Mutating a minibinder against a thioredoxin domain-containing protein

The target was a thioredoxin domain-containing protein from Thermoactinomycetaceae.

Target sequence: MKAPDFSLPDLNGNIHQLSDYQGRIVWLEFWTTWCAACQESLAKKEIFYRSLKTNQVAFLTIHVSGREPDPDRVYQFVQEAGFHFPVLRDHGTRTYDAYRLSSVPTDVLITPNGEIHGIYDETAPFTTVIQELGALLSRESF

Starting binder sequence: GVDELVDEILELAKKGETKKAKKLLKKNGYTDGNAFVIIKIAIIATDNFSPKTARELLKDLIETGKFDEAFDKIVEEYEKAQ

Predicted structure:
Amino acid sequence: MKAPDFSLPDLNGNIHQLSDYQGRIVWLEFWTTWCAACQESLAKKEIFYRSLKTNQVAFLTIHVSGREPDPDRVYQFVQEAGFHFPVLRDHGTRTYDAYRLSSVPTDVLITPNGEIHGIYDETAPFTTVIQELGALLSRESF
Amino acid sequence: GVDELVDEILELAKKGETKKAKKLLKKNGYTDGNAFVIIKIAIIATDNFSPKTARELLKDLIETGKFDEAFDKIVEEYEKAQ
């Protein structure tokens, strides 16, 4: 199934389109600031993100601004948390809805050809997503 | 044995020789996904912790096969090292 495209600003205003990442594995995490499970998930992913030594994988997070009482609090939240991965701001819930998601946190792995490999909600163990990423990397001819 | 595998994986992780580490783990029966996780844990541990701590973390993972528990320990050790 082809992953829905998006065109979203990061916290610095730089625009990211899914189509800009063709040829790379894309790992998305959808999240909100009030979500305790999201905070736990992102903390683990920050550690993992800093260990990535390859440009074959793009880790991008999508802040679901339409599910926030005060969406602009994301700036202070990210500053205080010290996250180094990109944080993209959804237009309301537009991208969240296009991916037909029902909860946060939700991770999506997207193949280099732009197809959804898998969707993993909070019930999936963290290492399941990492194991699937490893399997995808092994299938890529580089 | 386990001790030798652990030491070799850690040495390869220090050198950045992840393809060799993957081959070694695959030879020892690990899937591509599990090998990837083990190598990432080895890299994180060698980059951030003492050699003793890194060895203990990797040996525990290899002996138990409990990947999520191993990553929880990494988070704990990371917070202590900071």
């Amino acid at each position: 199934m082809k992953a829905p495209d998006f065109s979203l600003p990061d916290l610095n205003g730089n625009i990211h389109q899914l189509s800009d990442y063709q040829g790379r594995i894309v790992w998305l995490e959808f999240w909100t600031t009030w979500c305790a499970a999201c905070q736990e998930s992102l903390a683990k992913k920050e550690i993992f993100y800093r260990s990535l030594k390859t440009n074959q994988v793009a880790f991008l997070t999508i802040h679901v601004s339409g599910r926030e009482p005060d969406p602009d609090r994301v700036y202070q939240f990210v500053q205080e948390a010290g996250f180094h991965f990109p944080v993209l701001r959804d237009h309301g819930t537009r991208t969240y809805d296009a991916y037909r998601l029902s909860s946060v946190p939700t991770d999506v792995l997207i193949t280099p050809n732009g197809e959804i490999h898998g969707i993993y909600d909070e019930t999936a163990p963290f290492t399941t997503v990492i194991q699937e990423l490893g399997a995808l990397l092994s299938r890529e001819s580089f | 044995g386990v001790d030798e595998l652990v030491d070799e994986i850690l040495e390869l992780a220090k050198k950045g020789e992840t393809k060799k580490a993957k081959k070694l783990l695959k030879k020892n029966g690990y899937t591509d996904g599990n090998a990837f996780v083990i190598i990432k844990i080895a890299i994180i541990a060698t980059d951030n912790f003492s050699p003793k701590t890194a060895r203990e973390l990797l040996k525990d993972l290899i002996e138990t096969g409990k990947f999520d528990e191993a990553f929880d320990k990494i988070v704990e050790e990371y917070e202590k090292a900071q």

All structures and changes in binding were computed, and none was checked by experiment.

1. The first variant made two mutations in the starting binder, T18E and V37A. T18, in helix 2, had no lasting contact with the target, while V37, in helix 3, rested against target I130 and Q131. Predicted affinity rose sharply, and the variant became the parent sequence. E18 also stayed clear of the target, and A37 only grazed I130 and Q131. A smaller side chain may have let helix 3 settle more comfortably, although the two mutations were not tested apart.

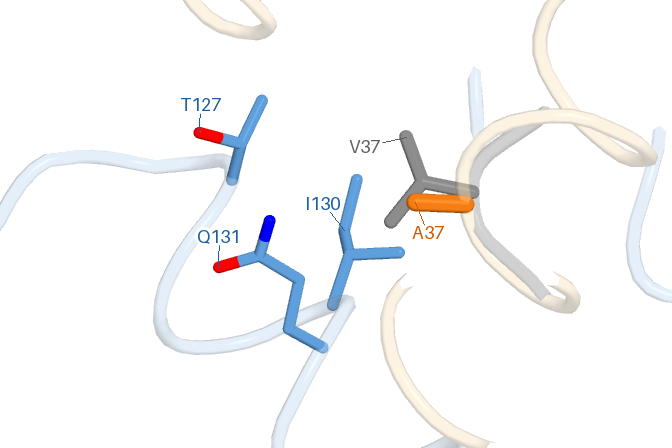
V37A beside target T127, I130 and Q131, with the old side chain in gray, the new one in orange and target residues in blue. Here and below, any dashes link polar atoms that lie close in one sampled model; the text follows the consensus of the predictions, so the two can differ.

2. Next came A37W, D68F and Y78E. A37 lay at the edge of target I130 and Q131. In helix 5, D68 touched target P125 and hydrogen-bonded to the backbone and side chain of T127, while Y78 met target I47 and hydrogen-bonded to R50. The variant came out far behind in the prediction and was discarded. It could not be placed reliably on the target. Crowding at position 37, lost hydrogen bonds at 68 and a missing ring at 78 were all plausible causes.

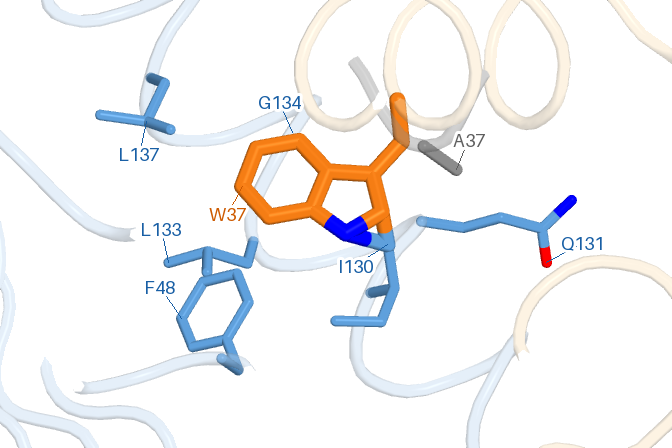
A37W with target F48, I130, Q131, L133, G134 and L137.

3. K40Q was paired with D68E. Binder K40, in helix 3, lay against target F48 and hydrogen-bonded to the backbone of S51, and D68 engaged target P125 and T127. The pair was computed to be favorable and entered the parent sequence. Q40 kept only the F48 contact. E68 retained P125 and the T127 hydrogen bonds, adding a bond to the target F126 backbone and a salt bridge to K44. Binder D47 also gained a salt bridge to target K53. Glutamate's extra methylene probably let one carboxylate reach both lysine and backbone, though Q40 may have shared in the gain.

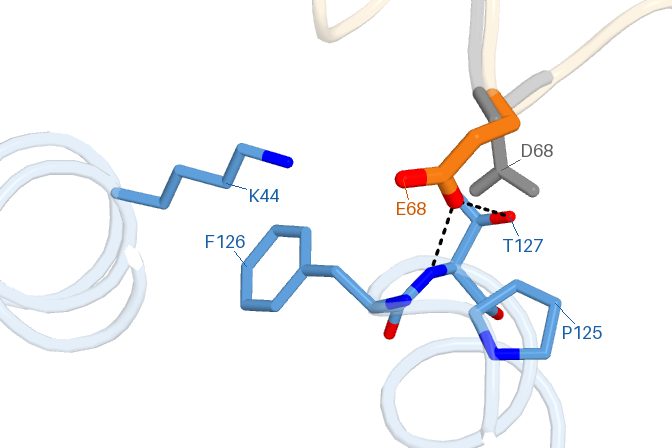
D68E with target K44, P125, F126 and T127.

4. This variant combined G33Y and Y78F. G33, in helix 3, lightly brushed target Q131, G134 and A135, and Y78 leaned on target I47. By the model, the variant was much less likely to bind, and it was dropped. No dependable bound structure emerged. Since Y78F removed only a hydroxyl, the likelier problem was a large ring where glycine had allowed two helices to approach closely.

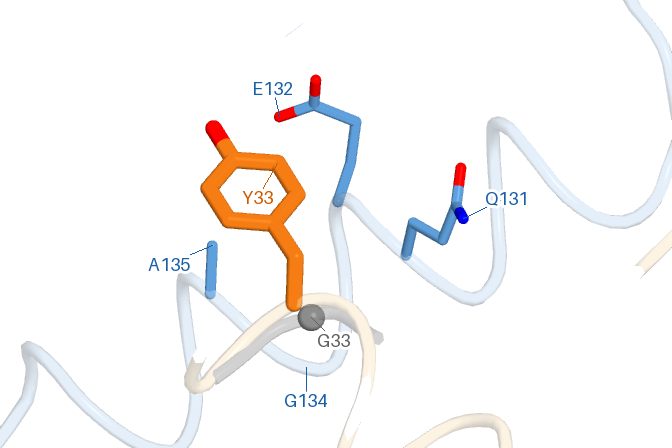
G33Y with target Q131, E132, G134 and A135.

5. I43Y and F67N altered two hydrophobic binder residues: I43 in helix 3, which touched target K53, and F67 in helix 5, which touched target T127. Predicted affinity was essentially unchanged, so the parent sequence stood. Both new side chains kept those partners. Binder D47 gained a hydrogen bond to target S51, while binder F36 lost contact with target F48. Either both positions were tolerant or opposing effects cancelled.

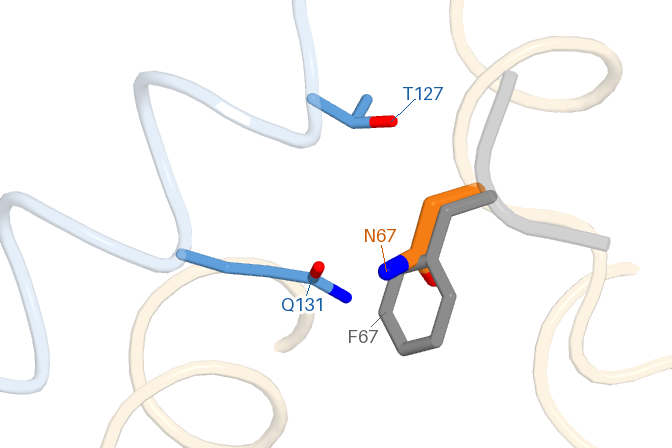
F67N with target T127 and Q131.

6. F67A and E68Q changed neighbors in helix 5. F67 sat against target T127, and E68 linked target K44 to the stretch from P125 to T127. Predicted affinity fell, and neither mutation was kept. A67 still touched T127, and Q68 still hydrogen-bonded to F126 and T127, but the K44 salt bridge was gone. An amide can reproduce many hydrogen bonds of a carboxylate but lacks its charge. That may explain the decline, along with the smaller surface of alanine.

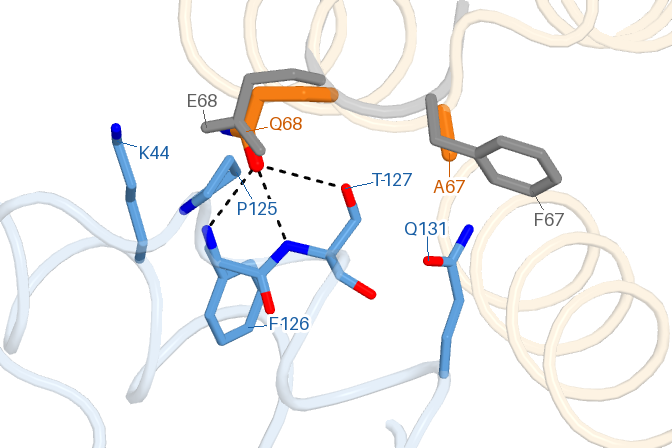
E68Q and F67A with target K44, P125, F126, T127 and Q131.

7. G33P came with F67S. The glycine had skimmed target Q131, G134 and A135, and the phenylalanine had contacted target T127. The combination was computed to be strongly unfavorable and was set aside. P33 pressed against Q131 and A135, and S67 stayed on T127. Binder D32 gained a hydrogen bond to target S138, but binder F36 lost target F48. Proline may have shifted helix 3 through its bulk or its constrained backbone, although a cost from serine could not be excluded.

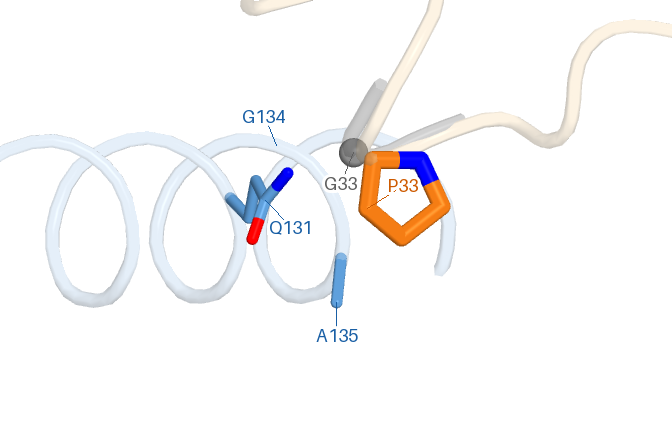
G33P with target Q131, G134 and A135.

8. The next mutations were N34D and E79F. N34, in helix 3, hydrogen-bonded to target Q131, whereas E79, late in helix 5, had no regular partner on the target. This variant came out ahead in the prediction and became the parent sequence. D34 preserved the Q131 bond, and F79 reached target A43. Binder F67 added a contact with target Q131, and binder F71 with target T127 and I130. The new ring plausibly extended the hydrophobic interface, and aspartate may have been a stronger hydrogen-bond acceptor.

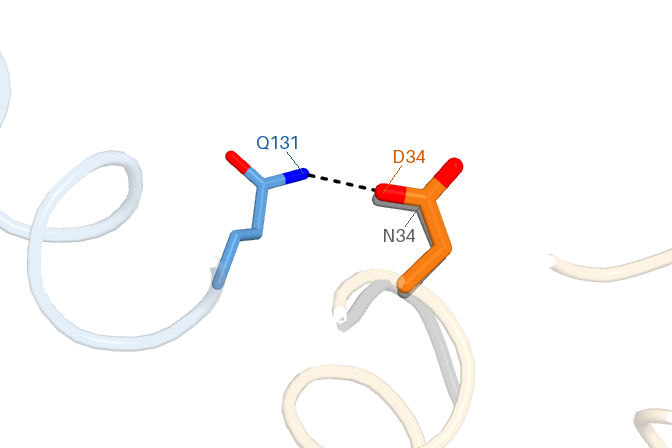
N34D with target Q131.

9. G33I and F79M replaced the glycine facing target Q131, G134 and A135 and the ring lying on target A43. Predicted affinity fell steeply, leaving the parent sequence as it was. I33 lodged against Q131 and A135, while M79 found no stable contact. Some contacts appeared around target R50 and S51, but binder K22, F36 and F67 lost their links to target S138, F48 and Q131, respectively. This pattern suggested that isoleucine wedged the helices apart, with the loss at position 79 possibly adding to the cost.

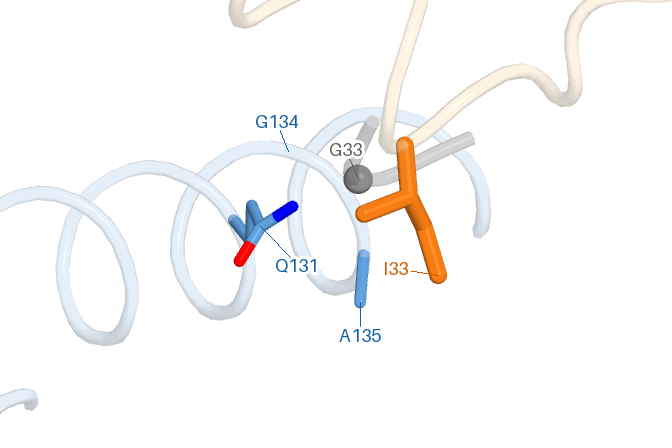
G33I with target Q131, G134 and A135.

10. G33N was combined with E68Y. G33 lay just within reach of target Q131, G134 and A135, and E68 held target K44 and P125 through T127. The model made this variant far less likely to bind, and it was not retained. N33 hydrogen-bonded to the backbone of Q131 and A135. Y68 touched P125 and T127 but had neither the salt bridge nor the hydrogen bonds of glutamate, and binder K22 let go of target S138. The new bonds apparently could not offset those losses or the added bulk at position 33.

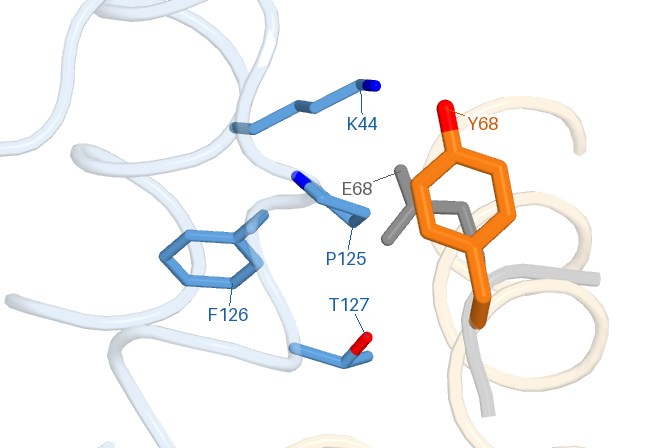
E68Y with target K44, P125, F126 and T127.

11. G33H, I44V and V75Y were made together. G33 bordered target Q131, G134 and A135. Binder I44, in helix 3, contacted target I47 and S51, and V75, in helix 5, contacted target K44 and I47. The set was computed to be highly unfavorable and was dropped. H33 met target Q131, E132 and A135, V44 kept only S51, and Y75 lay on target A43 and K44. Both positions had thus left target I47, and poorer coverage there may have compounded crowding at position 33.

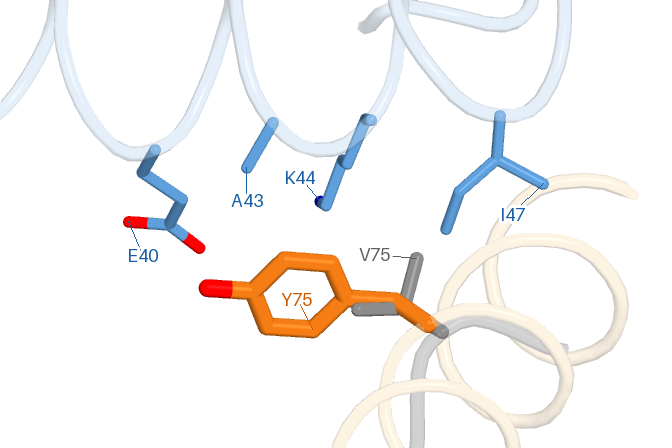
V75Y with target E40, A43, K44 and I47.

12. This variant carried D47E, A70T and I74V. Binder D47, in helix 3, formed a salt bridge with target K53. In helix 5, A70 had no persistent target contact and I74 only grazed target I47. Predicted affinity rose, and all three mutations joined the parent sequence. E47 kept the salt bridge and added a hydrogen bond to target S51, while T70 and V74 made no lasting contact. Binder E68 gained packing against target F126, although binder I44 lost target S51 and F71 lost target I130. The longer acid offered the most direct explanation, but indirect effects from helix 5 remained possible.

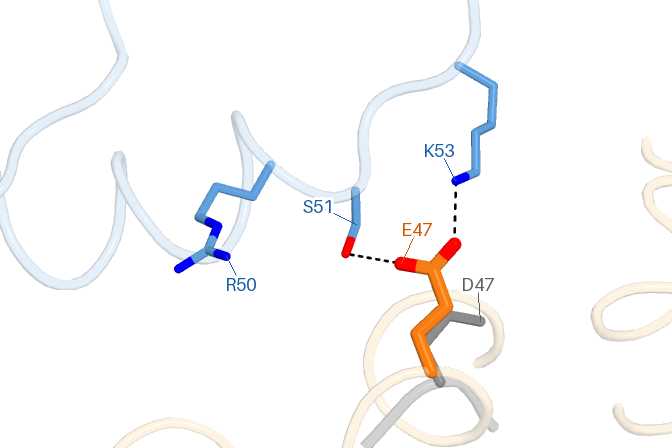
D47E with target R50, S51 and K53.

13. D32S and I44F both lay in helix 3, where D32 rested on target S138 and I44 on target I47. The variant finished far behind its parent sequence in the prediction and was discarded. S32 hydrogen-bonded to S138, and F44 touched I47 and S51. Binder Q40 traded target F48 for a bond to S51, binder E47 lost its own S51 bond, and the E68 backbone lost its bond to target T127. The ring may have displaced its neighbors, but the contacts did not clearly explain so large a decline.

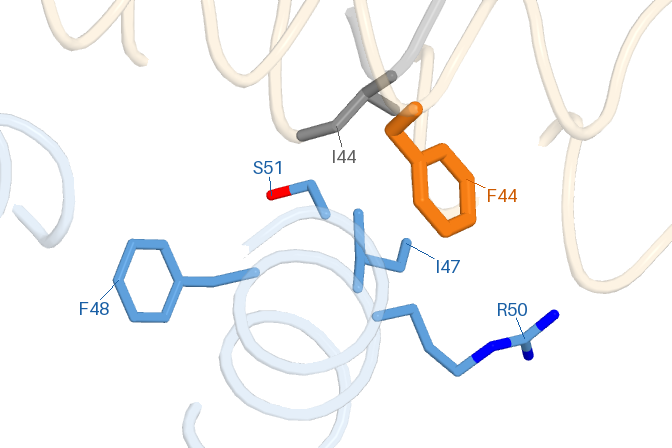
I44F with target I47, F48, R50 and S51.

14. E68M was paired with F71Q. E68 made its polar network with target K44, F126 and T127, and F71, one turn along helix 5, packed against the same residues. Predicted affinity dropped greatly, and the parent sequence was retained. The model gave no trustworthy placement for the binder. Methionine lacked the charge and glutamine the aromatic surface, so the pair probably removed two adjacent anchors at once.

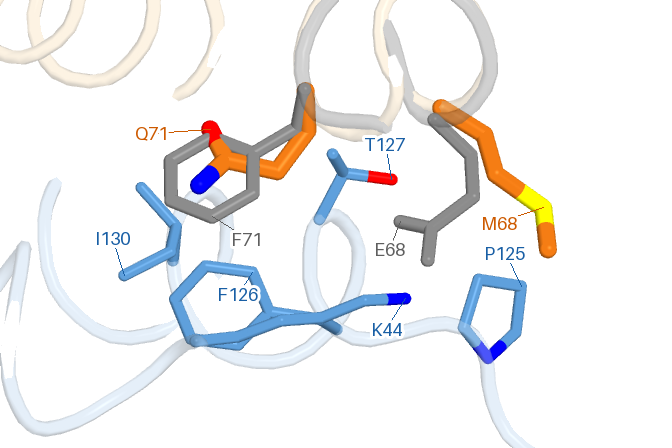
E68M and F71Q with target K44, P125, F126, T127 and I130.

15. G33Q, E68Y and F71D followed. G33 sat close to target Q131, G134 and A135, while E68 and F71 shared target K44, F126 and T127. Binding was much less likely by the model, and none of the mutations was carried forward. The bound arrangement was too uncertain to assign contacts. Likely burdens included bulk at position 33, loss of the carboxylate at 68 and a charge in place of the ring at 71.

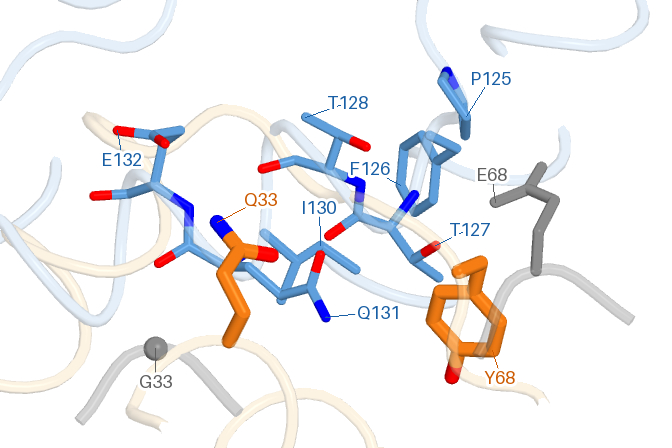
E68Y and G33Q, with the variant laid onto the earlier design's pose, beside target P125, F126, T127, T128, I130, Q131 and E132.

16. D32L and F79L introduced leucine at two sites. D32 had touched target S138, and F79 had covered target A43 and I47. The mutations were computed to be unfavorable and were not kept. L32 remained on S138, but binder K22 lost its hydrogen bond to that serine, and L79 had no steady partner. Leucine seemed to lack the reach of phenylalanine, and removing the acid at position 32 may have left K22 less well positioned.

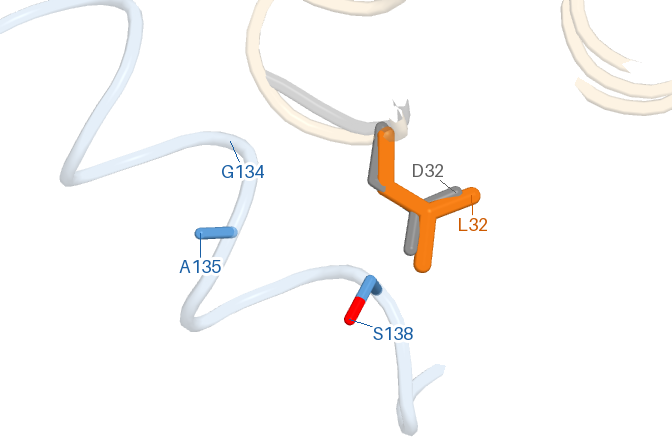
D32L with target G134, A135 and S138.

17. E68D and F79E restored two starting residues. E68 had spanned target K44 and P125 through T127, and F79 had lain on target A43 and I47. The variant came out behind in the prediction, so the parent sequence stayed. D68 kept only the P125 contact and a hydrogen bond to T127, and E79 did not engage the target. This was consistent with a need for length in the acid at position 68 and for hydrophobic reach at 79, though their shares were not separated.

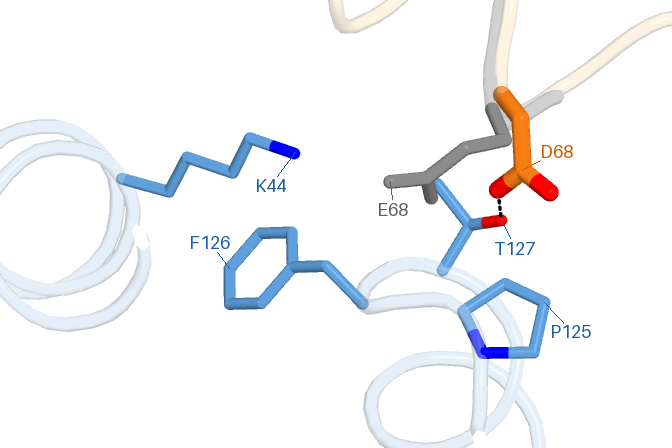
E68D with target K44, P125, F126 and T127.

The best design overall was variant 12, which carried T18E, N34D, V37A, K40Q, D47E, D68E, A70T, I74V and E79F. It came out far ahead of the starting binder in the prediction, and its interface was modelled with confidence.

Final binder sequence: GVDELVDEILELAKKGEEKKAKKLLKKNGYTDGDAFAIIQIAIIATENFSPKTARELLKDLIETGKFEETFDKVVEEYFKAQ

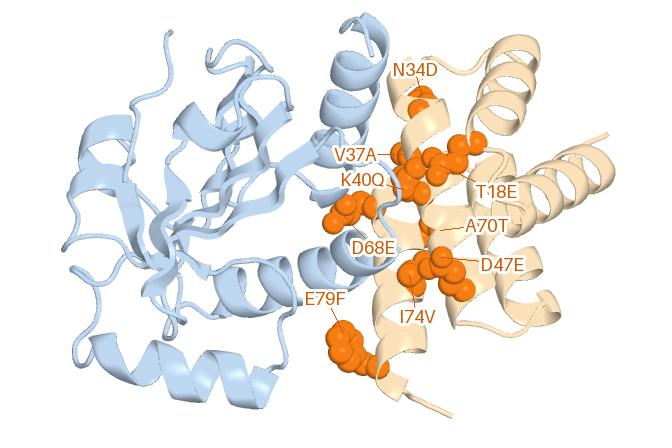
The whole final complex, with the target in pale blue, the binder in pale orange and side chains that differ from the start as orange spheres.

The predictions favored a hydrophobic face on binder helices 3 and 5, bordered by polar side chains. Binder F36 lay among target F48, I130, L133, G134 and L137, and binder F71 met target K44, F126 and T127. Binder I44, V75, Y78 and F79 surrounded target I47, with F79 also reaching A43. The favored designs used glutamate at binder position 68 to join target K44 to F126 and T127, and at position 47 to join target K53 and S51. Binder D72, D34 and K22 added polar links to target K44, Q131 and S138, respectively. Small residues, G33 and A37, suited the close approach to the target helix bearing Q131.

The clearest thing to avoid was a larger residue at binder position 33, since every variant with one fell far behind in the prediction. Variants also fared worse when they replaced E68 with a shorter or uncharged residue, removed the ring at 71 or 79, or resized I44. Mutations always came in groups, and K22, F36 and D72 were never varied, so these preferences remain inferences from computed structures and outcomes.